Student: The target is a bacterial GIY-YIG domain-containing protein, with this sequence: MHYVYVIKSSFYDTRYIGSTDNVLKRITEHNKGKCRYTRGRKPWKLIYQEEYQTRSEAMKREKFLKSGQGRRWLDEKLK

The starting antibody Fv is: VH: EVQLQQSGAEVVRSGASVKLSCTASGFSFTYSVIHWVKQRPEKGLEWIGWIYLVGDTDYVPKFQGKATMTADTSSNTAYLQLSSLTSEDTAVYYCNADYSKRKVLTRYWGQGTLVTVSA VL: DIVMTQSQKFMSTSVGDRVSITCKASQNVDDNLAWYQQKPGQSPKLMIYSASSRATGVPDRFTGSGSGTDFTLTISNMQSEDLADYFCQQNDWSSITFGAGTKLELK

The two are predicted to dock like this:
């Protein structure tokens, strides 16, 4: 299975969107500072995820959620 | 309702260890970050560190070696162990977490646990 | 360590007043600053994060401002329930430190 996930900084008003086949492992990597884009705002918590059967589907959804429309969709969903 | 319930007050001898607990209800800790804070009236607030419940910790350097954070996701409980206790360890210890799935931060705090270190 | 200085330990105020509490960092922390409120016998409560963002449930009368080294928490139209200790906190991912606090008291 493949996942699209949204994490939020514990200290900052910042969200990050990604995709992975192992959500727990990936968030652990973010919290260890292994990703340049997220290291300055750690630690992170999971606030949302979606499951997909294929990597292609998850990556397509990730791209949508990173768009302006996708971020507005997330804001309403997580309202 | 989201709540963080901390274990009761402890009176412990200098040189001993103590293990404090923080149990969440109304929300799972599995993907959450739990923070620990020490408060002494004359010294104020000190952040100890944080634990990502399934295996990653980070400590403020002052507390490396003093504090050990662990967690049990099956019981939704985080733990703080303090070792080699001295009078400087007498304080109220808080757990806290940001549980909201909302964009805006919501930070929930436990009620605190008083640890008193006796000679 | 980054030292956070709150120069006033106590501030006397009245209901309805505009109150400004200051906090100074010993080095640049950008906007990585939070404000906490604590009442006697209670846990701290997050009021402001990222220098100026209000946490959930915090009234509009609380405003955070500043960046770099100089920060201010302003309470407009002070209410009796706002009497508390206020602490600033810098939250750099490798270091977290607090100011010593400012206690608001009634005149």
């Amino acid at each position: 299975m493949h996942y699209v996930y949204v994490i939020k900084s514990s200290f900052y008003d910042t969200r990050y969107i990604g995709s992975t086949d192992n959500v727990l492992k990936r968030i652990t990597e973010h919290n260890k500072g292994k990703c340049r884009y997220t290291r300055g705002r750690k630690p992170w918590k999971l606030i949302y995820q979606e499951e997909y059967q294929t990597r292609s589907e998850a990556m397509k959804r990730e791209k949508f959620l990173k768009s302006g429309q996708g971020r507005r969709w997330l804001d309403e969903k997580l309202k | 309702e989201v709540q963080l319930q901390q274990s009761g007050a402890e009176v412990v001898r200098s040189g001993a260890s103590v293990k404090l607990s923080c149990t969440a209800s109304g929300f799972s800790f599995t993907y959450s970050v739990i923070h620990w804070v020490k408060q002494r009236p004359e010294k104020g607030l000190e952040w100890i560190g944080w634990i990502y419940l399934v295996g990653d910790t980070d400590y403020v350097p002052k507390f490396q070696g003093k504090a050990t954070m662990t967690a049990d996701t099956s019981s939704n409980t985080a733990y703080l162990q303090l070792s080699s206790l001295t009078s400087e360890d007498t304080a109220v210890y808080y757990c806290n977490a940001d549980y909201s799935k909302r964009k805006v931060l919501t930070r929930y705090w436990g009620q605190g646990t008083l640890v008193t270190v006796s000679a | 360590d980054i030292v956070m200085t709150q120069s006033q330990k106590f501030m006397s105020t009245s209901v309805g007043d505009r109150v400004s509490i200051t906090c100074k960092a010993s080095q640049n922390v950008d906007d990585n600053l939070a404000w906490y409120q604590q009442k006697p016998g209670q846990s701290p409560k997050l009021m402001i994060y990222s220098a100026s963002s209000r946490a959930t449930g915090v009234p509009d009368r609380f405003t955070g401002s500043g960046s770099g080294t100089d920060f201010t928490l302003t309470i407009s139209n002070m209410q009796s329930e706002d009497l508390a200790d206020y602490f600033c906190q810098q939250n750099d991912w490798s270091s977290i430190t607090f100011g010593a606090g400012t206690k608001l008291e009634l005149k």

Tutor: Every structure and outcome here is a computed prediction, and none rests on a binding measurement.

Student: Numbering each chain sequentially, the first variant is VH Val33Gly, in CDR-H1. What does it do?

Tutor: The valine rests against the target's Pro43. Removing its side chain is predicted to diminish binding sharply, and the variant has no reliable docked position. Glycine probably leaves a hollow beside the proline, and it may also loosen the loop.

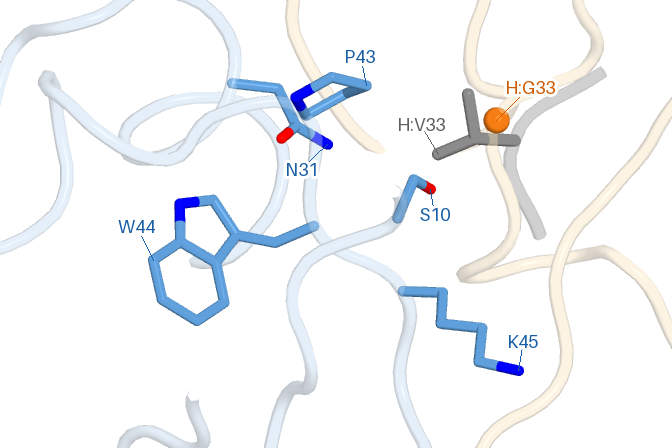
VH Val33Gly, overlaid on the earlier design's pose near target Pro43, Trp44 and Lys45, with the old side chain gray, the new residue orange and target residues blue. The close-ups each come from a single predicted structure, whose polar contacts are dashed; a bond that most other predictions lack is treated as absent in the text.

Student: What about VL Asn32Tyr, in CDR-L1?

Tutor: The asparagine lies against the target's Tyr12 and hydrogen-bonds to it. With tyrosine, the prediction is essentially unchanged. The new ring touches Tyr12 and Arg41 but lacks the hydrogen bond. Elsewhere, VH Lys101 reaches target Leu78, while VH Lys103 loses a backbone hydrogen bond to target Lys8. Gains and losses seem to cancel, so the starting design remains the baseline.

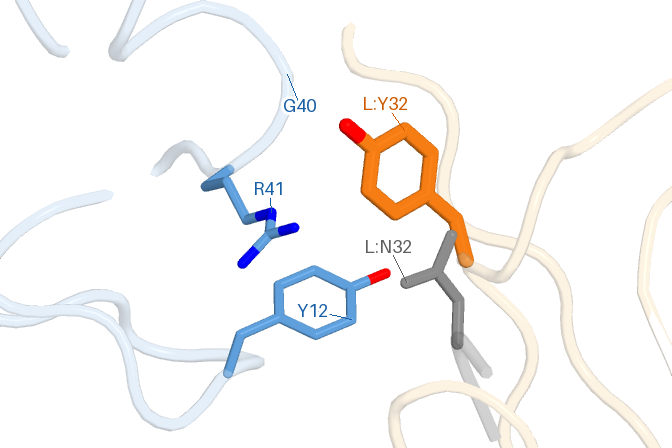
VL Asn32Tyr with target Tyr12, Gly40 and Arg41.

Student: And VH Trp50Met, in CDR-H2?

Tutor: This tryptophan also leans on the target's Pro43. Methionine comes out far behind in the prediction, with no convincing binding arrangement. Proline rings stack well on aromatic faces, and a flexible methionine, though hydrophobic, presumably cannot supply that broad, flat surface.

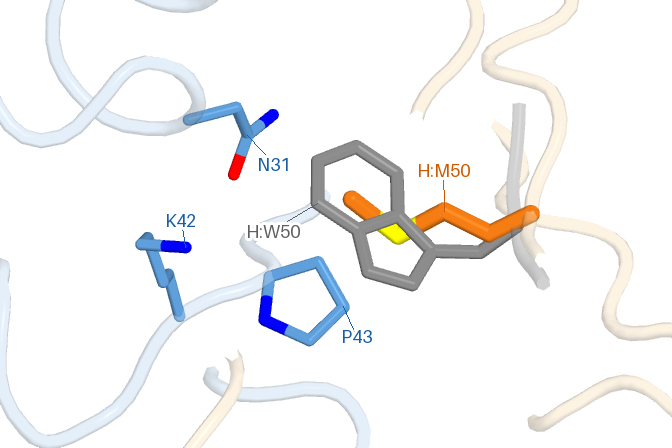
VH Trp50Met with target Asn31, Lys42 and Pro43.

Student: How does VH Val33Ile fare?

Tutor: It replaces the valine on target Pro43 with a side chain one carbon larger. The predicted effect is positive, and this variant becomes the baseline. Isoleucine keeps Pro43 and extends to the target's Trp44 and Lys45, although VH Val54 and Asp56 stop touching target Leu24 and Lys32, respectively. It likely fills spare room while preserving valine's branched, nonpolar character.

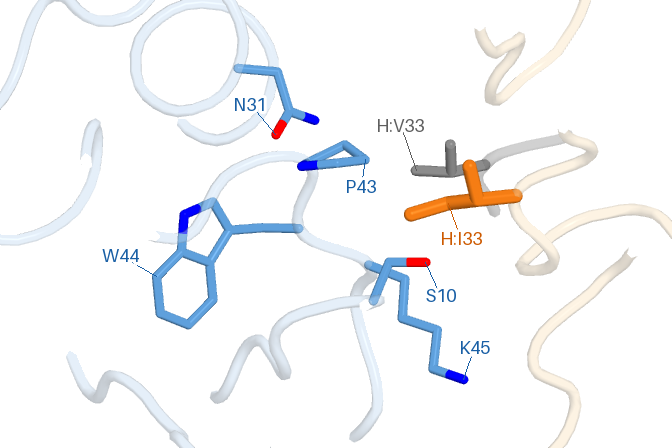
VH Val33Ile with target Pro43, Trp44 and Lys45.

Student: With Ile33 in place, what happens with VL Asn32Phe?

Tutor: The asparagine still contacts target Tyr12 and hydrogen-bonds to it. Phenylalanine comes out about level in the prediction, so the baseline stays. It touches the target's Tyr12, Gly40 and Arg41 and makes a backbone hydrogen bond to Tyr12. VH Val54 regains target Leu24, but CDR-H3 gives up some contact with target Ser10 and Lys45. As with tyrosine, covering more surface here brings no net benefit.

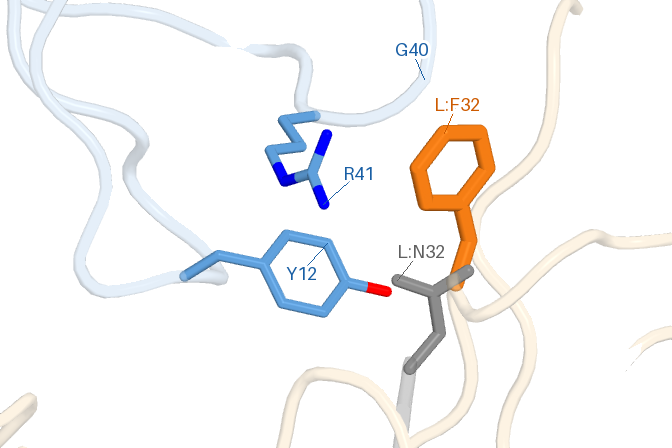
VL Asn32Phe with target Tyr12, Gly40 and Arg41.

Student: What does VH His35Ala do?

Tutor: In the baseline, this CDR-H1 histidine donates or accepts a hydrogen bond at the target's Ser10 and sits against Phe11. The edit is computed to be unfavorable. Alanine makes no lasting contact with the target, and both VH Lys103 and VL Tyr49 lose interactions with target Asp13. A methyl group is probably too short to support this target loop, and it cannot replace the hydrogen bond.

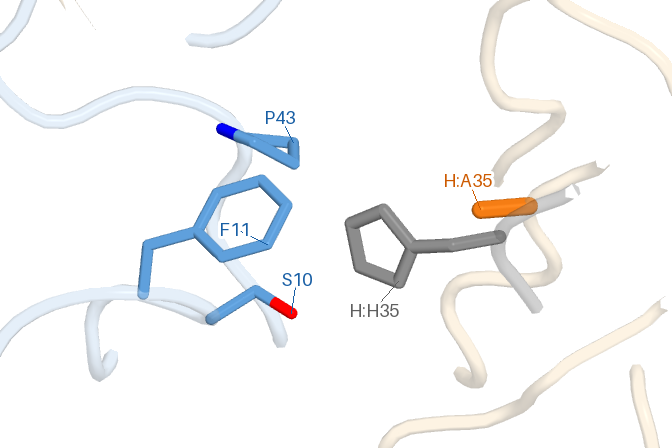
VH His35Ala with target Ser10, Phe11 and Pro43.

Student: Moving to CDR-H3, how about VH Asp98Ser?

Tutor: The aspartate touches the target's Ser10 and Lys45, with a hydrogen bond to Ser10 and both a salt bridge and a backbone hydrogen bond to Lys45. Serine comes out behind in the prediction. It still hydrogen-bonds to both residues, but the salt bridge is gone. Other VH contacts, with target Lys32, Lys45 and Leu46, also drop away. This suggests that hydrogen bonds alone cannot substitute for the negative charge.

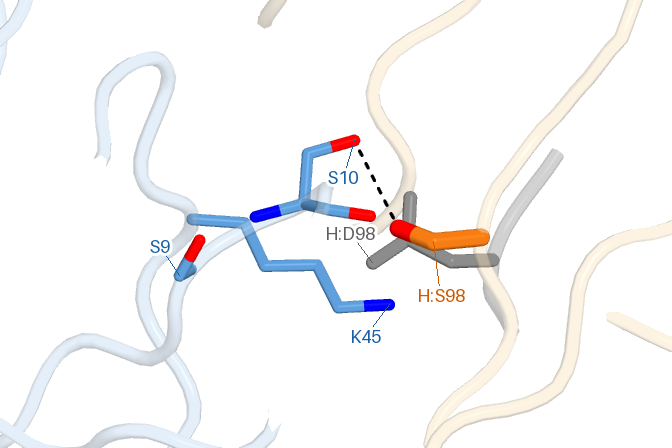
VH Asp98Ser with target Ser9, Ser10 and Lys45.

Student: And VH Asp98Met?

Tutor: This exchanges the same aspartate, with its links to target Ser10 and Lys45, for a longer, nonpolar side chain. The predicted effect is strongly negative, and no dependable complex emerges. Methionine offers nothing to balance the lysine's charge and may crowd a polar site.

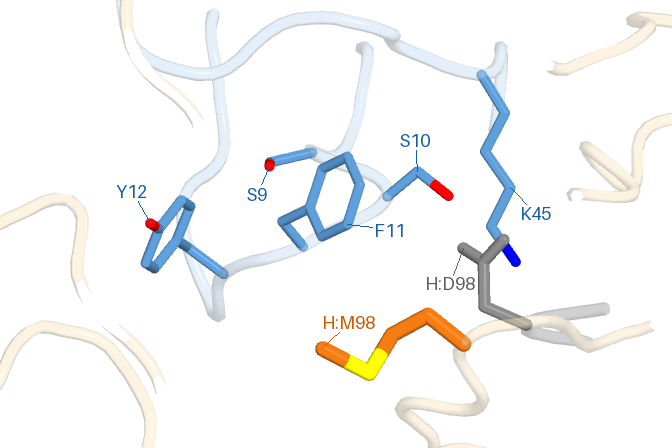
VH Asp98Met with target Ser10, Phe11 and Lys45.

Student: What of VH Asp98Asn?

Tutor: The carboxylate facing target Ser10 and Lys45 becomes a neutral amide of nearly the same shape. That is predicted to diminish binding greatly, leaving the antibody's placement uncertain. With size so well matched, the lost charge is the likeliest cause. Why serine is tolerated better is unclear, though a smaller side chain may adjust more easily.

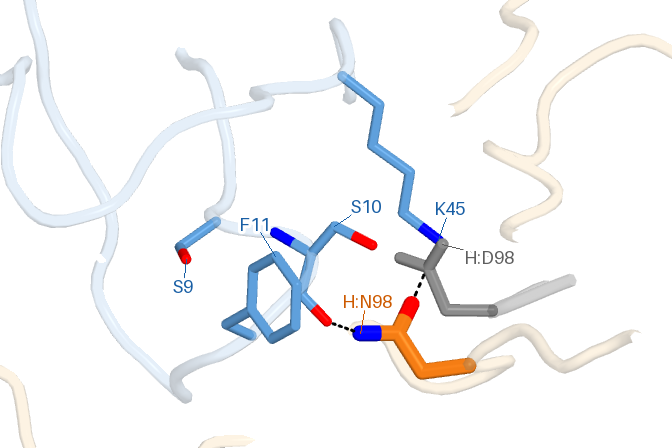
VH Asp98Asn with target Ser9, Ser10 and Lys45.

Student: How does VH Asp98Phe compare?

Tutor: Here an aromatic ring replaces the acid that holds target Ser10 and Lys45. It is computed to be highly unfavorable, again without a trustworthy docking. The ring probably adds crowding to the loss of charge. None of these replacements displaces Asp98 from the baseline.

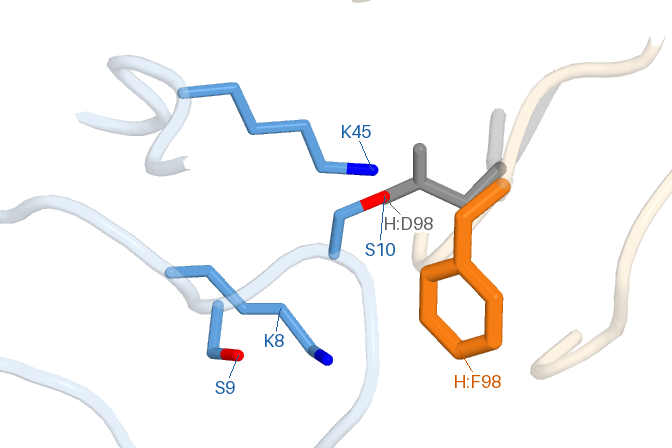
VH Asp98Phe, overlaid on the earlier design's pose, with target Lys8, Ser10 and Lys45.

Student: Next door is VH Tyr99Val. What happens there?

Tutor: The tyrosine only grazes the target's Lys45. Valine comes out ahead in the prediction and joins Ile33 in the baseline. It too hardly meets Lys45, so its own contacts don't explain the gain. However, VH Asp98 now forms a salt bridge with target Lys8 as well, while sitting less snugly against Ser10 and Lys45, and VH Lys103 loses its backbone hydrogen bond to Lys8. Valine may act indirectly, shaping the loop so that the aspartate reaches both lysines.

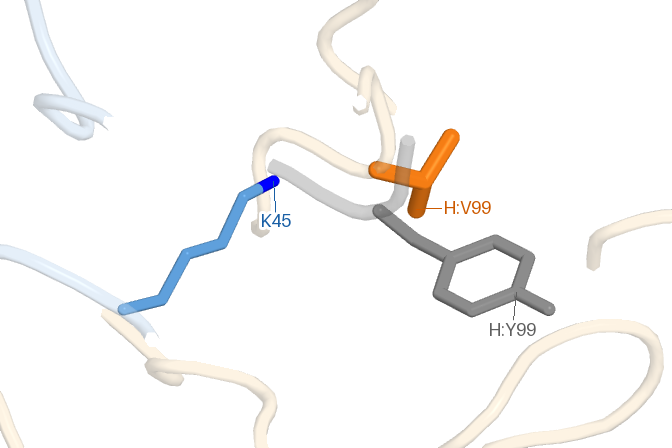
VH Tyr99Val with target Lys45.

Student: What about VH Tyr52His, in CDR-H2?

Tutor: The tyrosine lies against the target's Ile27 and Lys45 and hydrogen-bonds to the backbone of Leu46. Histidine makes no appreciable difference to predicted binding, and the baseline keeps tyrosine. The smaller ring retains only Ile27. That may be the contact that matters here, but the contacts don't show why losing the others costs so little.

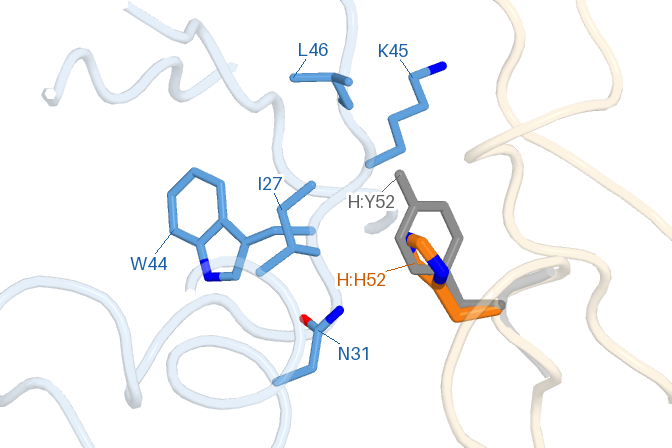
VH Tyr52His with target Ile27, Lys45 and Leu46.

Student: And VH Ile33Thr?

Tutor: The isoleucine spans the target's Pro43, Trp44 and Lys45. Threonine falls far behind in the prediction. It reaches only Pro43, and although VH Asp98 settles against target Ser10 again, the hydrogen bonds from VH His35 to Ser10 and from VH Tyr52 to the Leu46 backbone disappear. Threonine is branched like valine and isoleucine, so branching is apparently not enough. Together with glycine, it points to a need for nonpolar bulk.

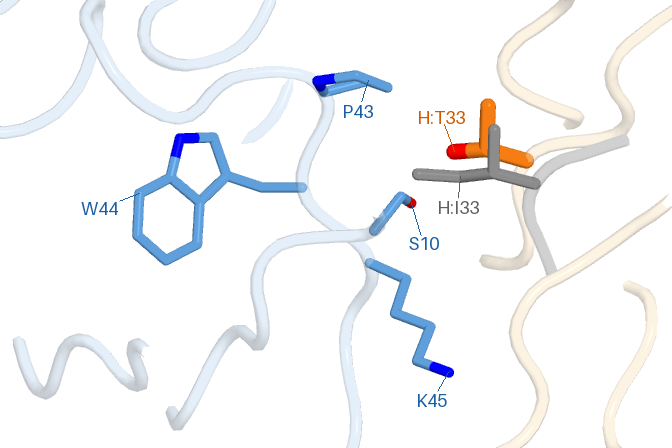
VH Ile33Thr with target Pro43, Trp44 and Lys45.

Student: What does VH Arg107Gly do, in CDR-H3?

Tutor: The arginine hydrogen-bonds to the backbone of target Ser10 and rests on Phe11. The predicted effect is severely negative, and the variant finds no well-defined position on the target. Glycine removes a long hydrogen-bond donor and adds flexibility, so both the lost contacts and a less ordered loop could contribute.

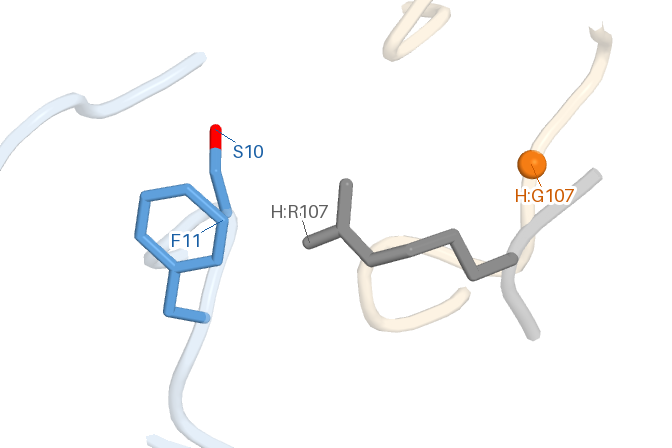
VH Arg107Gly with target Ser10 and Phe11.

Student: How does VH Asp98Asn behave now that Val99 is beside it?

Tutor: In this baseline the aspartate has salt bridges to target Lys8 and Lys45, plus its backbone hydrogen bond to Lys45. Asparagine is once more computed to be very unfavorable, with no credible bound arrangement. The same result beside either tyrosine or valine strengthens the inference that the charge is what counts.

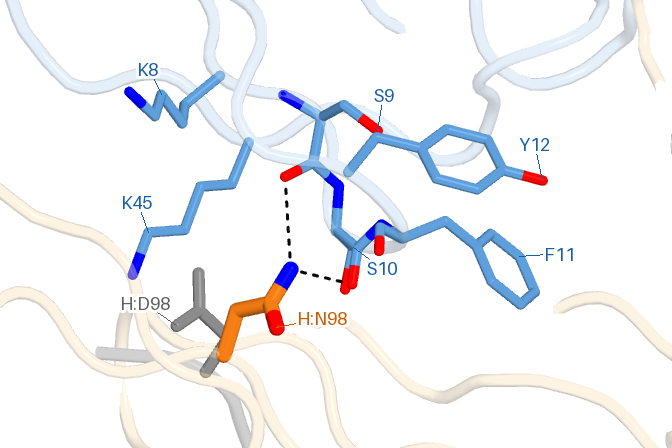
VH Asp98Asn with target Lys8, Ser10 and Lys45.

Student: And VL Asn32Arg?

Tutor: The asparagine sits against the target's Tyr12, with a hydrogen bond to it. Arginine is predicted to boost binding, and the edit is carried forward. It stays against Tyr12 but loses the hydrogen bond, so the contacts alone don't account for the improvement. A positively charged guanidinium group can interact well with an aromatic ring, which might distinguish it from tyrosine and phenylalanine. That is tentative, particularly as those variants came before Val99.

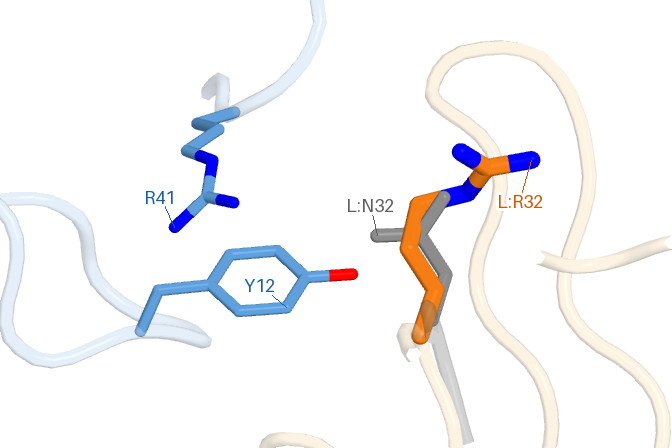
VL Asn32Arg with target Tyr12 and Arg41.

Student: Which design is best overall?

Tutor: The one combining VH Val33Ile, VH Tyr99Val and VL Asn32Arg. It comes out far ahead of the starting design in the prediction, and its interface is modelled with confidence. Its sequence is: VH: EVQLQQSGAEVVRSGASVKLSCTASGFSFTYSIIHWVKQRPEKGLEWIGWIYLVGDTDYVPKFQGKATMTADTSSNTAYLQLSSLTSEDTAVYYCNADVSKRKVLTRYWGQGTLVTVSA VL: DIVMTQSQKFMSTSVGDRVSITCKASQNVDDRLAWYQQKPGQSPKLMIYSASSRATGVPDRFTGSGSGTDFTLTISNMQSEDLADYFCQQNDWSSITFGAGTKLELK

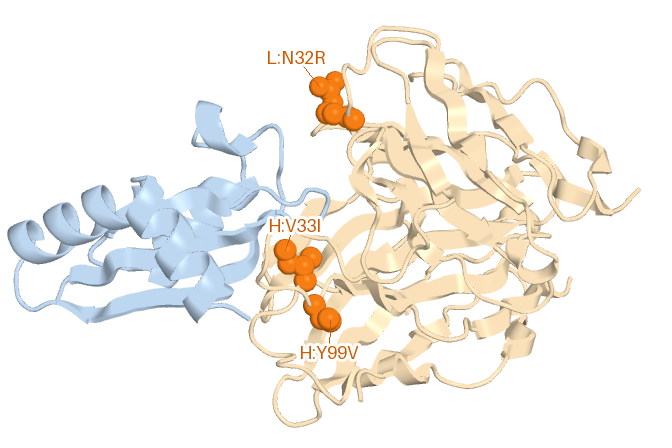
The whole final complex, with the target pale blue, the binder pale orange and side chains that differ from the start as orange spheres.

Student: So what does this target want from a binder?

Tutor: The predictions favor a negative charge at VH 98, where aspartate meets the target's Lys8 and Lys45. Around target Pro43, they favor nonpolar bulk at VH 33, with isoleucine the best of those tried, and tryptophan's broad ring at VH 50. At target Ser10 and Phe11, they favor keeping VH His35 and Arg107, which can both pack and hydrogen-bond.

There is more latitude elsewhere. VH 52 accepts tyrosine or histidine against target Ile27, and VH 99 does better with valine than tyrosine despite scarcely reaching the target. At VL 32, arginine is preferred beside target Tyr12, while aromatic rings bring no gain.

The predictions argue against neutralizing VH Asp98, even with a look-alike amide, putting glycine or threonine at VH 33, swapping VH Trp50 for methionine, or trimming away the side chains of VH His35 and Arg107.